Side-chain swaps in a minibinder against an EthD domain-containing protein

Target, an EthD domain-containing protein from Alcaligenaceae: MMGTGALALWIDVDPALDRETDAWYIEEHMPERIDIGGYRRARRFEALEGAPRYLTVFEADTPDALASPGYLALVGKISDQSRRIRAGFSNVARNTFQVRATHGRGLGAVMASLRLRRETPDAAAAHAWLEERLRAAMKRHAIVGAHSLEAEPGVRARMDAVRVTGQADAQVEHAVFIEASRADDLRALRADLFAPEALADGGWKEDAYGVYALLYEVSEPGR

Starting minibinder, 63 residues: SSYYVIMRDRERGRLFQFLIERDRNSREARAQLLYRSGSFADAARLLRRFFFFRDFRFPLLAH

Predicted starting complex, target first:
């Protein structure tokens, strides 16, 4: 992960808008986030396994950069096309995150997405357990990235206060992203390291699991 | 403005990286191919698949 802030959206899209939604992401939405500064990279993925069908991840310098003054000014005046595209979104899960841990510097062609909720009152033990699992995953064959993202409610509240459009969404408490070149190397982790039973033993309830293939990425030049 | 774009051809398992240059007030954009794991023709085809609203110029670079 680039930086310590992230915004992630798991969404379905009206199939009639699929191509236009792709174009909107690449030509307008992702570039305008990069242009305001503080946003370093945006990636969009399509599900090979799991739901919703699409995952979009924005990576920022810090959680605060996600809702910078430039961002707040931008979302106050979205285009008619942006409004129409967003109206086609459904089954939305969304949050802003602090990147609690990030391992690896490679870019995976596929990403496993786990949406988690902590069920133990011992937060420190649960996070230490998860960190140890991420490190173990990095030792497994063909794993190139492993990341832990914790919801950042302060930044979320600032975004919610100024959003002029928005679908009702499910808030994601915690996300784990694991990157590889091949989906089977990610699926192998479900047999042990990230099995639902193992997660439960570590104090985590799994709300969702998916494997997502990269569609496209937009990033600032000259980094 | 300019930015890097990576596009993945999922059917062939290939990656392409472009530098995209565009004026906010123009429908025209320019794409410079920086990296490819497939053919130039595949890169051009993938670019046209994802850039729906632009009139592209694809300046030739030495291979």
């Amino acid at each position: 992960m680039m930086g310590t802030g992230a915004l992630a959206l798991w969404i379905d899209v009206d199939p009639a808008l699929d191509r236009e939604t792709d174009a909107w992401y690449i030509e307008e939405h992702m570039p305008e986030r990069i242009d305001i500064g503080g946003y370093r990279r945006a990636r969009r993925f399509e599900a090979l396994e799991g739901a919703p069908r699409y995952l979009t991840v924005f990576e920022a310098d810090t959680p605060d950069a996600l809702a910078s003054p430039g961002y707040l000014a931008l979302v106050g005046k979205i285009s008619d096309q942006s409004r129409r595209i967003r109206a086609g979104f459904s089954n939305v899960a969304r949050n802003t995150f602090q990147v609690r841990a990030t391992h690896g510097r490679g870019l995976g062609a596929v990403m496993a997405s786990l949406r988690l909720r902590r069920e133990t009152p011992d937060a420190a033990a649960a996070h230490a357990w998860l960190e140890e699992r991420l490190r173990a995953a990095m030792k497994r064959h063909a794993i190139v990235g492993a990341h832990s993202l914790e919801a950042e409610p302060g930044v979320r509240a600032r975004m919610d206060a100024v959003r002029v459009t928005g679908q009702a969404d499910a808030q994601v408490e915690h996300a784990v992203f694991i990157e590889a070149s091949r989906a089977d190397d990610l699926r192998a982790l479900r047999a042990d390291l990230f099995a639902p039973e193992a997660l439960a033993d570590g104090g985590w309830k799994e709300d969702a699991y998916g494997v997502y293939a990269l569609l496209y990425e937009v990033s600032e030049p000259g980094r | 403005s300019s930015y890097y774009v990576i596009m993945r051809d999922r059917e062939r398992g290939r990656l392409f990286q472009f530098l995209i240059e565009r004026d906010r007030n123009s429908r025209e954009a320019r794409a410079q191919l920086l990296y490819r794991s497939g053919s130039f023709a595949d890169a051009a085809r993938l670019l046209r698949r994802f850039f729906f609203f632009r009139d592209f110029r694809f300046p030739l670079l030495a291979h």

The site has two parts. A target strand, A213 to S219, pairs with the binder's first strand through backbone hydrogen bonds. Beside it, a helical target surface presents nonpolar A23, I26, P31 and I34 among acidic D22, E27, E32 and D35. Binder Y3 rests between the two parts, while binder residues 50 to 54, at the end of a helix and in the following loop, cover the helical surface. All structures and binding outcomes here are predicted rather than measured. Each step modifies the template, meaning the best design so far.

Step 1. S2R, Y4R and R22L together are predicted to stabilize the complex. R4 keeps the backbone hydrogen bond to target S219 and adds a salt bridge to target E217 and a hydrogen bond to the backbone of target R223. On the binder's second strand, L22 trades a hydrogen bond to the backbone of target E27 for packing against E27 and P31. R2, like the serine before it, only grazes target P221. Positions 4 and 22 are thus the likelier sources of the gain, though neither is isolated. All three swaps enter the template.

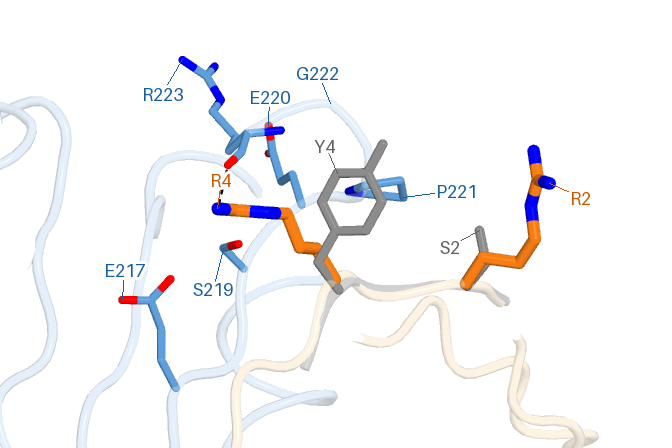
Y4R and S2R near target E217, S219, P221 and R223, with old side chains in gray, new ones in orange and target residues in blue. Here and below, any dashes link polar atoms that lie close in one sampled model; only those that persist from model to model count as bonds in the text.

Step 2. Y3S, F51Y and F53L are predicted to destabilize the complex greatly, and are dropped. In the template, Y3 lies against target P31, I34 and V218 and hydrogen-bonds to D35, while binder F51 and F53 cover the helix around target E27. The variant cannot be placed reliably, so its contacts are unknown. Losing two rings and adding a hydroxyl to a third may remove too much nonpolar packing.

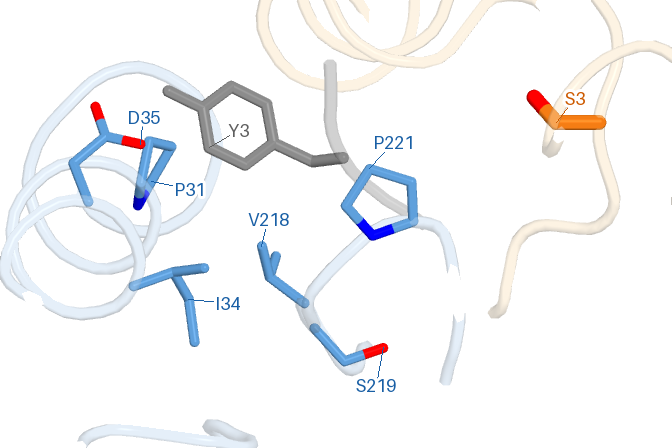
Y3S, with the variant laid onto the template's pose, near target P31, I34, D35 and V218.

Step 3. With M7I and F53H, the prediction is a more stable complex. On the first strand, I7 sits against target I26, which methionine only brushed. H53 gives up contacts with target E20, A23 and Q81, but keeps the backbone hydrogen bond to E27 and adds one from its side chain. A polar ring plausibly suits this acidic neighbor, although either swap could supply the gain. Binder L22 loosens from target E27 and P31. Both swaps are carried forward.

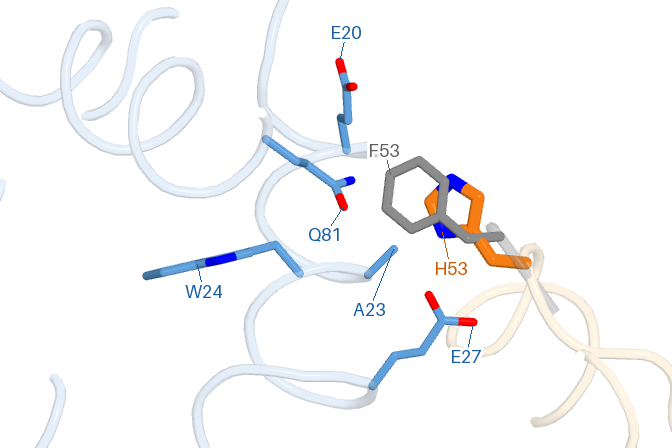
F53H beside target E20, A23, E27 and Q81.

Step 4. The pair Y3F and L22E is predicted to destabilize the complex. F3 still meets target P31 and V218, but loses I34 and, lacking a hydroxyl, the hydrogen bond to D35, which binder S1 takes up. E22 makes little contact, yet brings a negative charge near target E27. Either the missing hydroxyl or charge repulsion could account for the result, and the template stands.

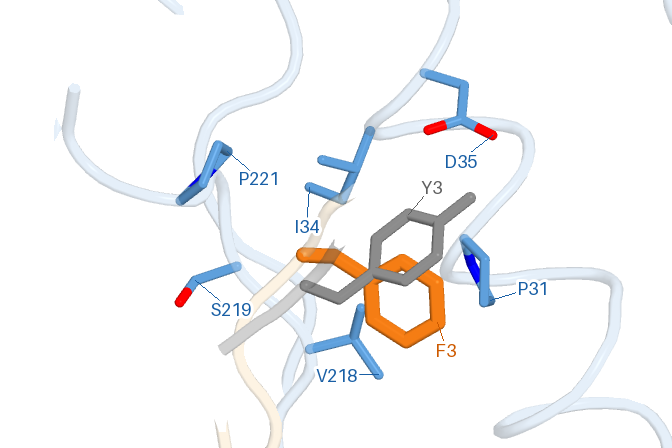
Y3F among target P31, I34, D35 and V218.

Step 5. R4Q with L22R is also predicted to destabilize the complex, and neither is kept. In the current template, R4 hydrogen-bonds to target S219 and no longer bridges to E217. Q4 preserves the backbone pairing and reaches target E220 and P221, while R22 regains its bond to the backbone of target E27. Meanwhile, binder Y3 loses target I34 and D35. That indirect loss echoes step 4 and may outweigh the new polar contacts.

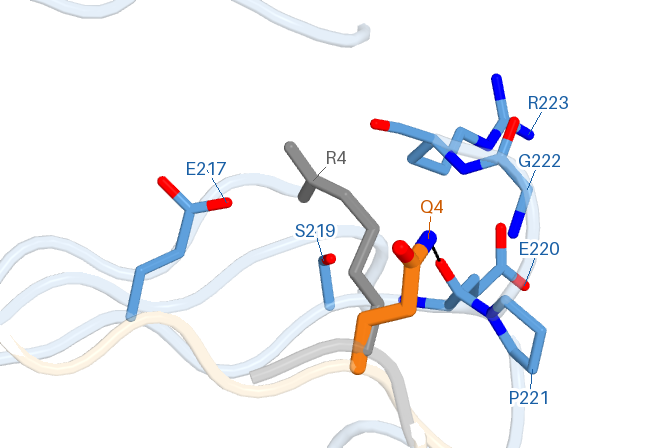
R4Q alongside target S219, E220 and P221.

Step 6. R8F and F50L leave predicted stability about the same. F8 keeps the backbone bond to target L215 and the contact with L214, and adds A109. L50 touches the same target residues as phenylalanine, D22, I26 and Y216, suggesting that a ring is not essential here. Elsewhere, binder I7 loses target I26 and binder R10 loses its salt bridge to target E46. The template is unchanged.

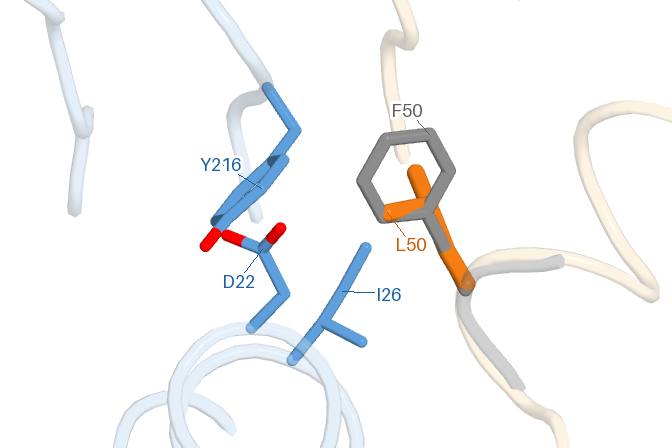
F50L facing target D22, I26 and Y216.

Step 7. R4N and R10F are predicted to have little net effect, and are not adopted. N4 reproduces the hydrogen bonds of arginine to target S219, so a short polar side chain appears able to do that job. In the loop after the first strand, F10 exchanges the salt bridge to target E46 for nonpolar contact with L48, V110 and A213, possibly an even trade.

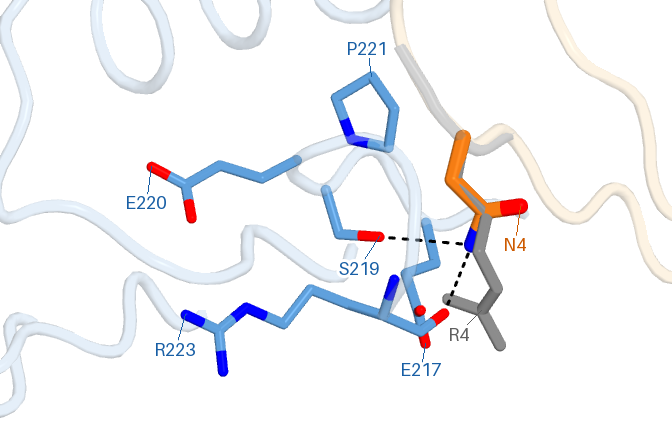
R4N next to target E217, S219 and P221.

Step 8. Combining Y3D, R4F and F51E is predicted to destabilize the complex severely. No dependable binding arrangement emerges, so any explanation rests on the template. There, Y3 bonds to target D35, R4 to target S219, and F51 lies on target I26 and E27. Carboxylates at binder positions 3 and 51 would remove aromatic packing and face acidic residues, a likely double penalty. The swaps are discarded.

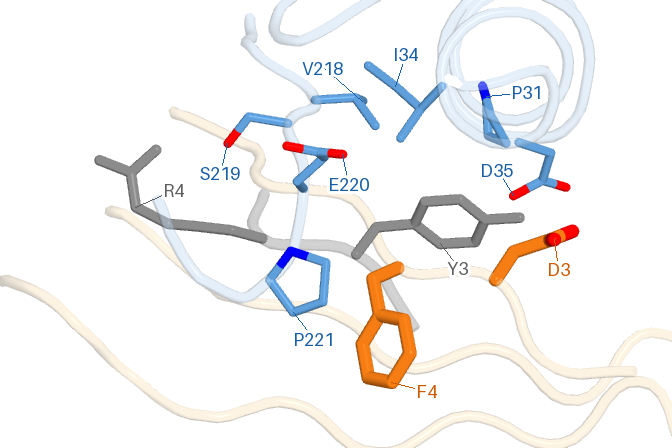
R4F and Y3D, with the variant laid onto the template's pose, near target P31, D35, S219 and P221.

Step 9. V5A and F50N are predicted to destabilize the complex. On the first strand, A5 loses the contact that valine makes with target I26. N50 still touches I26 but no longer reaches target D22 or Y216. Both swaps shrink the nonpolar surface around the same target residue, which probably explains the loss, though their shares cannot be separated. The template keeps V5 and F50.

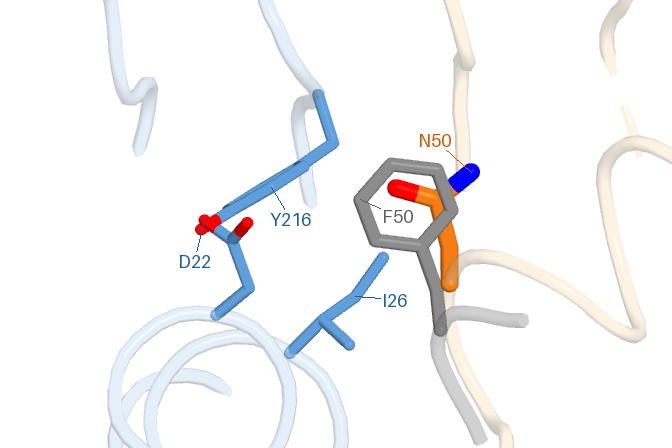
F50N with target D22, I26 and Y216.

Step 10. R49D and F52L are predicted to stabilize the complex, and both join the template. D49, on the binder helix, has only the marginal contact with target R19 that arginine had. L52, like phenylalanine, lies against target R19 and A23 and bonds through its backbone to E27. The contacts do not explain the gain, though replacing a positive charge with a negative one near target R19 may help.

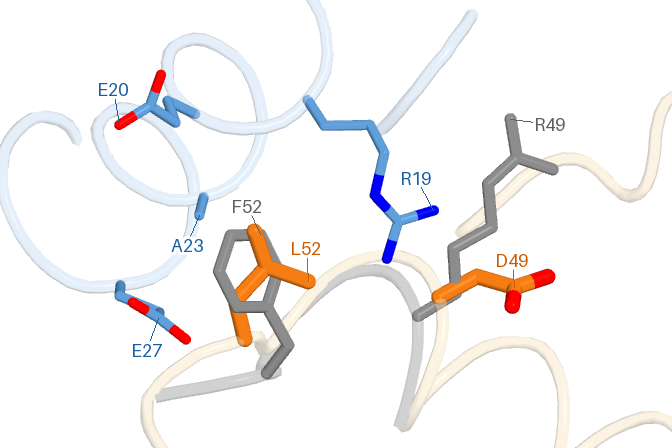
F52L and R49D near target R19, A23 and E27.

Step 11. For F51A with L52E, the prediction is a large destabilization. Neither position holds a lasting contact with the target, whereas F51 and L52 together cover target R19, A23, I26 and E27. Binder F50 also loses target D22 and Y216, and binder V5 loses target I26. Removing a ring and adding an acid beside an acidic helix seems to release the loop. Both swaps are rejected.

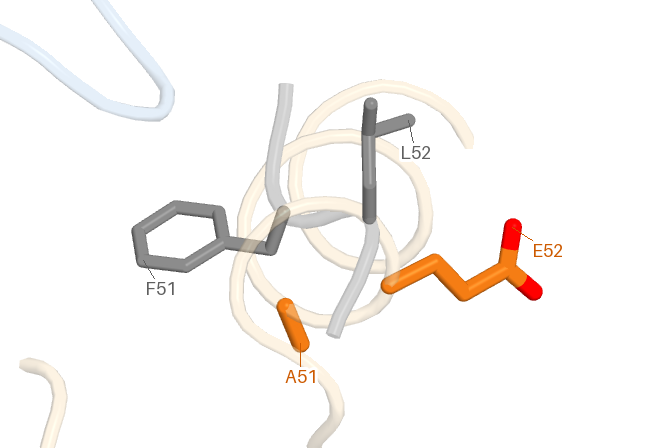
L52E and F51A, with the template binder laid onto the variant's pose.

Step 12. I6R and F50Y make no appreciable difference to predicted stability. R6 keeps the backbone pairing with target E217, adds a salt bridge to it and touches target L107. Y50 retains the contacts of phenylalanine with target D22, I26 and Y216. The additions may be offset as binder V5 leaves target I26 and binder R10 approaches the like charge of target R53. The template stays.

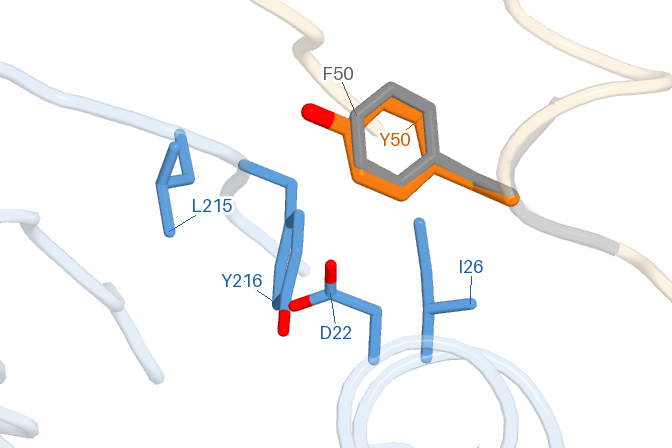
F50Y beside target D22, I26, L215 and Y216.

Step 13. D42V and F50R are predicted neither to stabilize nor to destabilize the complex appreciably, and are set aside. Position 42, on the binder helix, has no persistent target contact with either residue. R50 preserves the packing on target D22, I26 and Y216, adds L215 and forms a salt bridge with D22. Its long aliphatic stem probably stands in for the ring. Binder V5 again loses target I26.

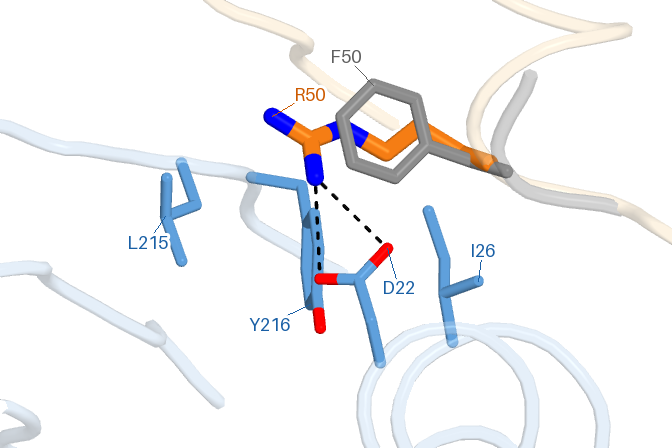
F50R among target D22, I26, L215 and Y216.

Step 14. S26G, F50R and R54I likewise leave the modelled complex about as stable as before. R50 repeats its packing and its salt bridge to target D22, with the same loss at binder V5. I54 settles against target E27, which arginine only skimmed, and binder loop position 26 stays clear of the interface. Extra contacts again bring no predicted advantage, so the template is retained.

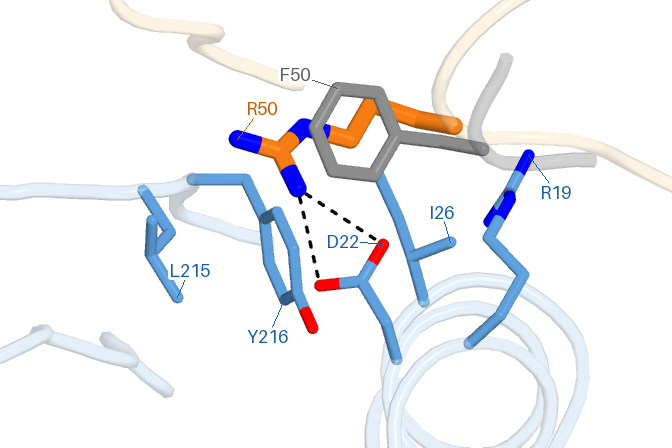
F50R near target R19, D22, I26 and Y216.

Step 15. R12S and S26G are predicted to be roughly neutral, and are not carried forward. Both lie in binder loops and have no sustained target contact before or after, which fits the outcome. Elsewhere, binder L15 gains contact with target A109 and binder R24 with target E32 and D35, without evident benefit.

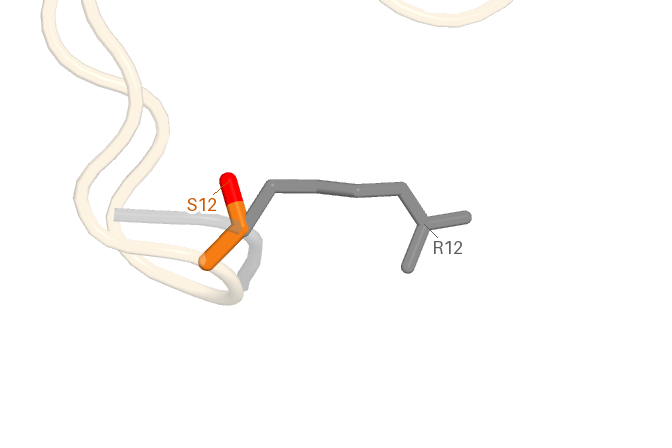
R12S, with no target residue near enough to be drawn.

The best design is the template from step 10: SRYRVIIRDRERGRLFQFLIELDRNSREARAQLLYRSGSFADAARLLRDFFLHRDFRFPLLAH

It carries S2R, Y4R, M7I, R22L, R49D, F52L and F53H. Its complex is predicted to be far more stable than the starting one, and its interface is modelled with confidence.

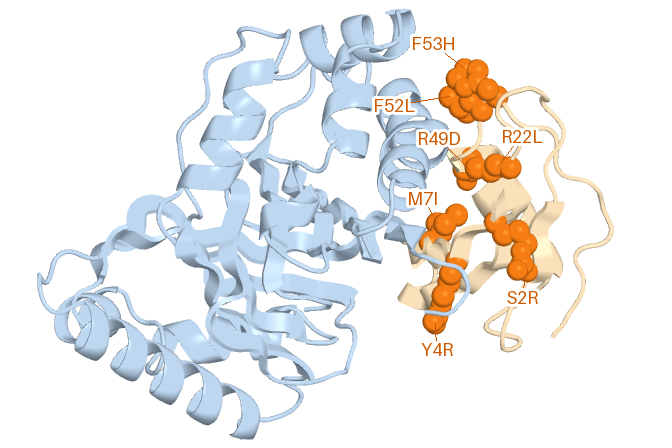
The whole final complex, with the target in pale blue, the binder in pale orange and side chains that differ from the start as orange spheres.

The predictions favor a binder that pairs with the target strand while covering the neighboring helical surface. Binder positions 4, 6 and 8 bond through their backbones to target S219, E217 and L215, and tolerate some side-chain variety. Tyrosine is favored at position 3, where it offers both a ring for target P31, I34 and V218 and a hydroxyl for D35. Nonpolar V5, I7, F50 and F51 surround target I26. Position 50 appears to need reach and packing surface, since designs with leucine, tyrosine or arginine there hold level and the one with asparagine does not. The best design also has leucine at 22 and 52, aspartate at 49 near target R19, and histidine at 53 bonding to target E27.

The predictions disfavor small or acidic residues at positions 3 and 51, an acid at 22 or 52, and thinner packing around target I26. Every large predicted loss includes a swap of F51, even to tyrosine, so phenylalanine is the safest choice there. Added salt bridges do not reliably improve predicted binding. Because all swaps come in groups, these preferences for single positions remain inferences.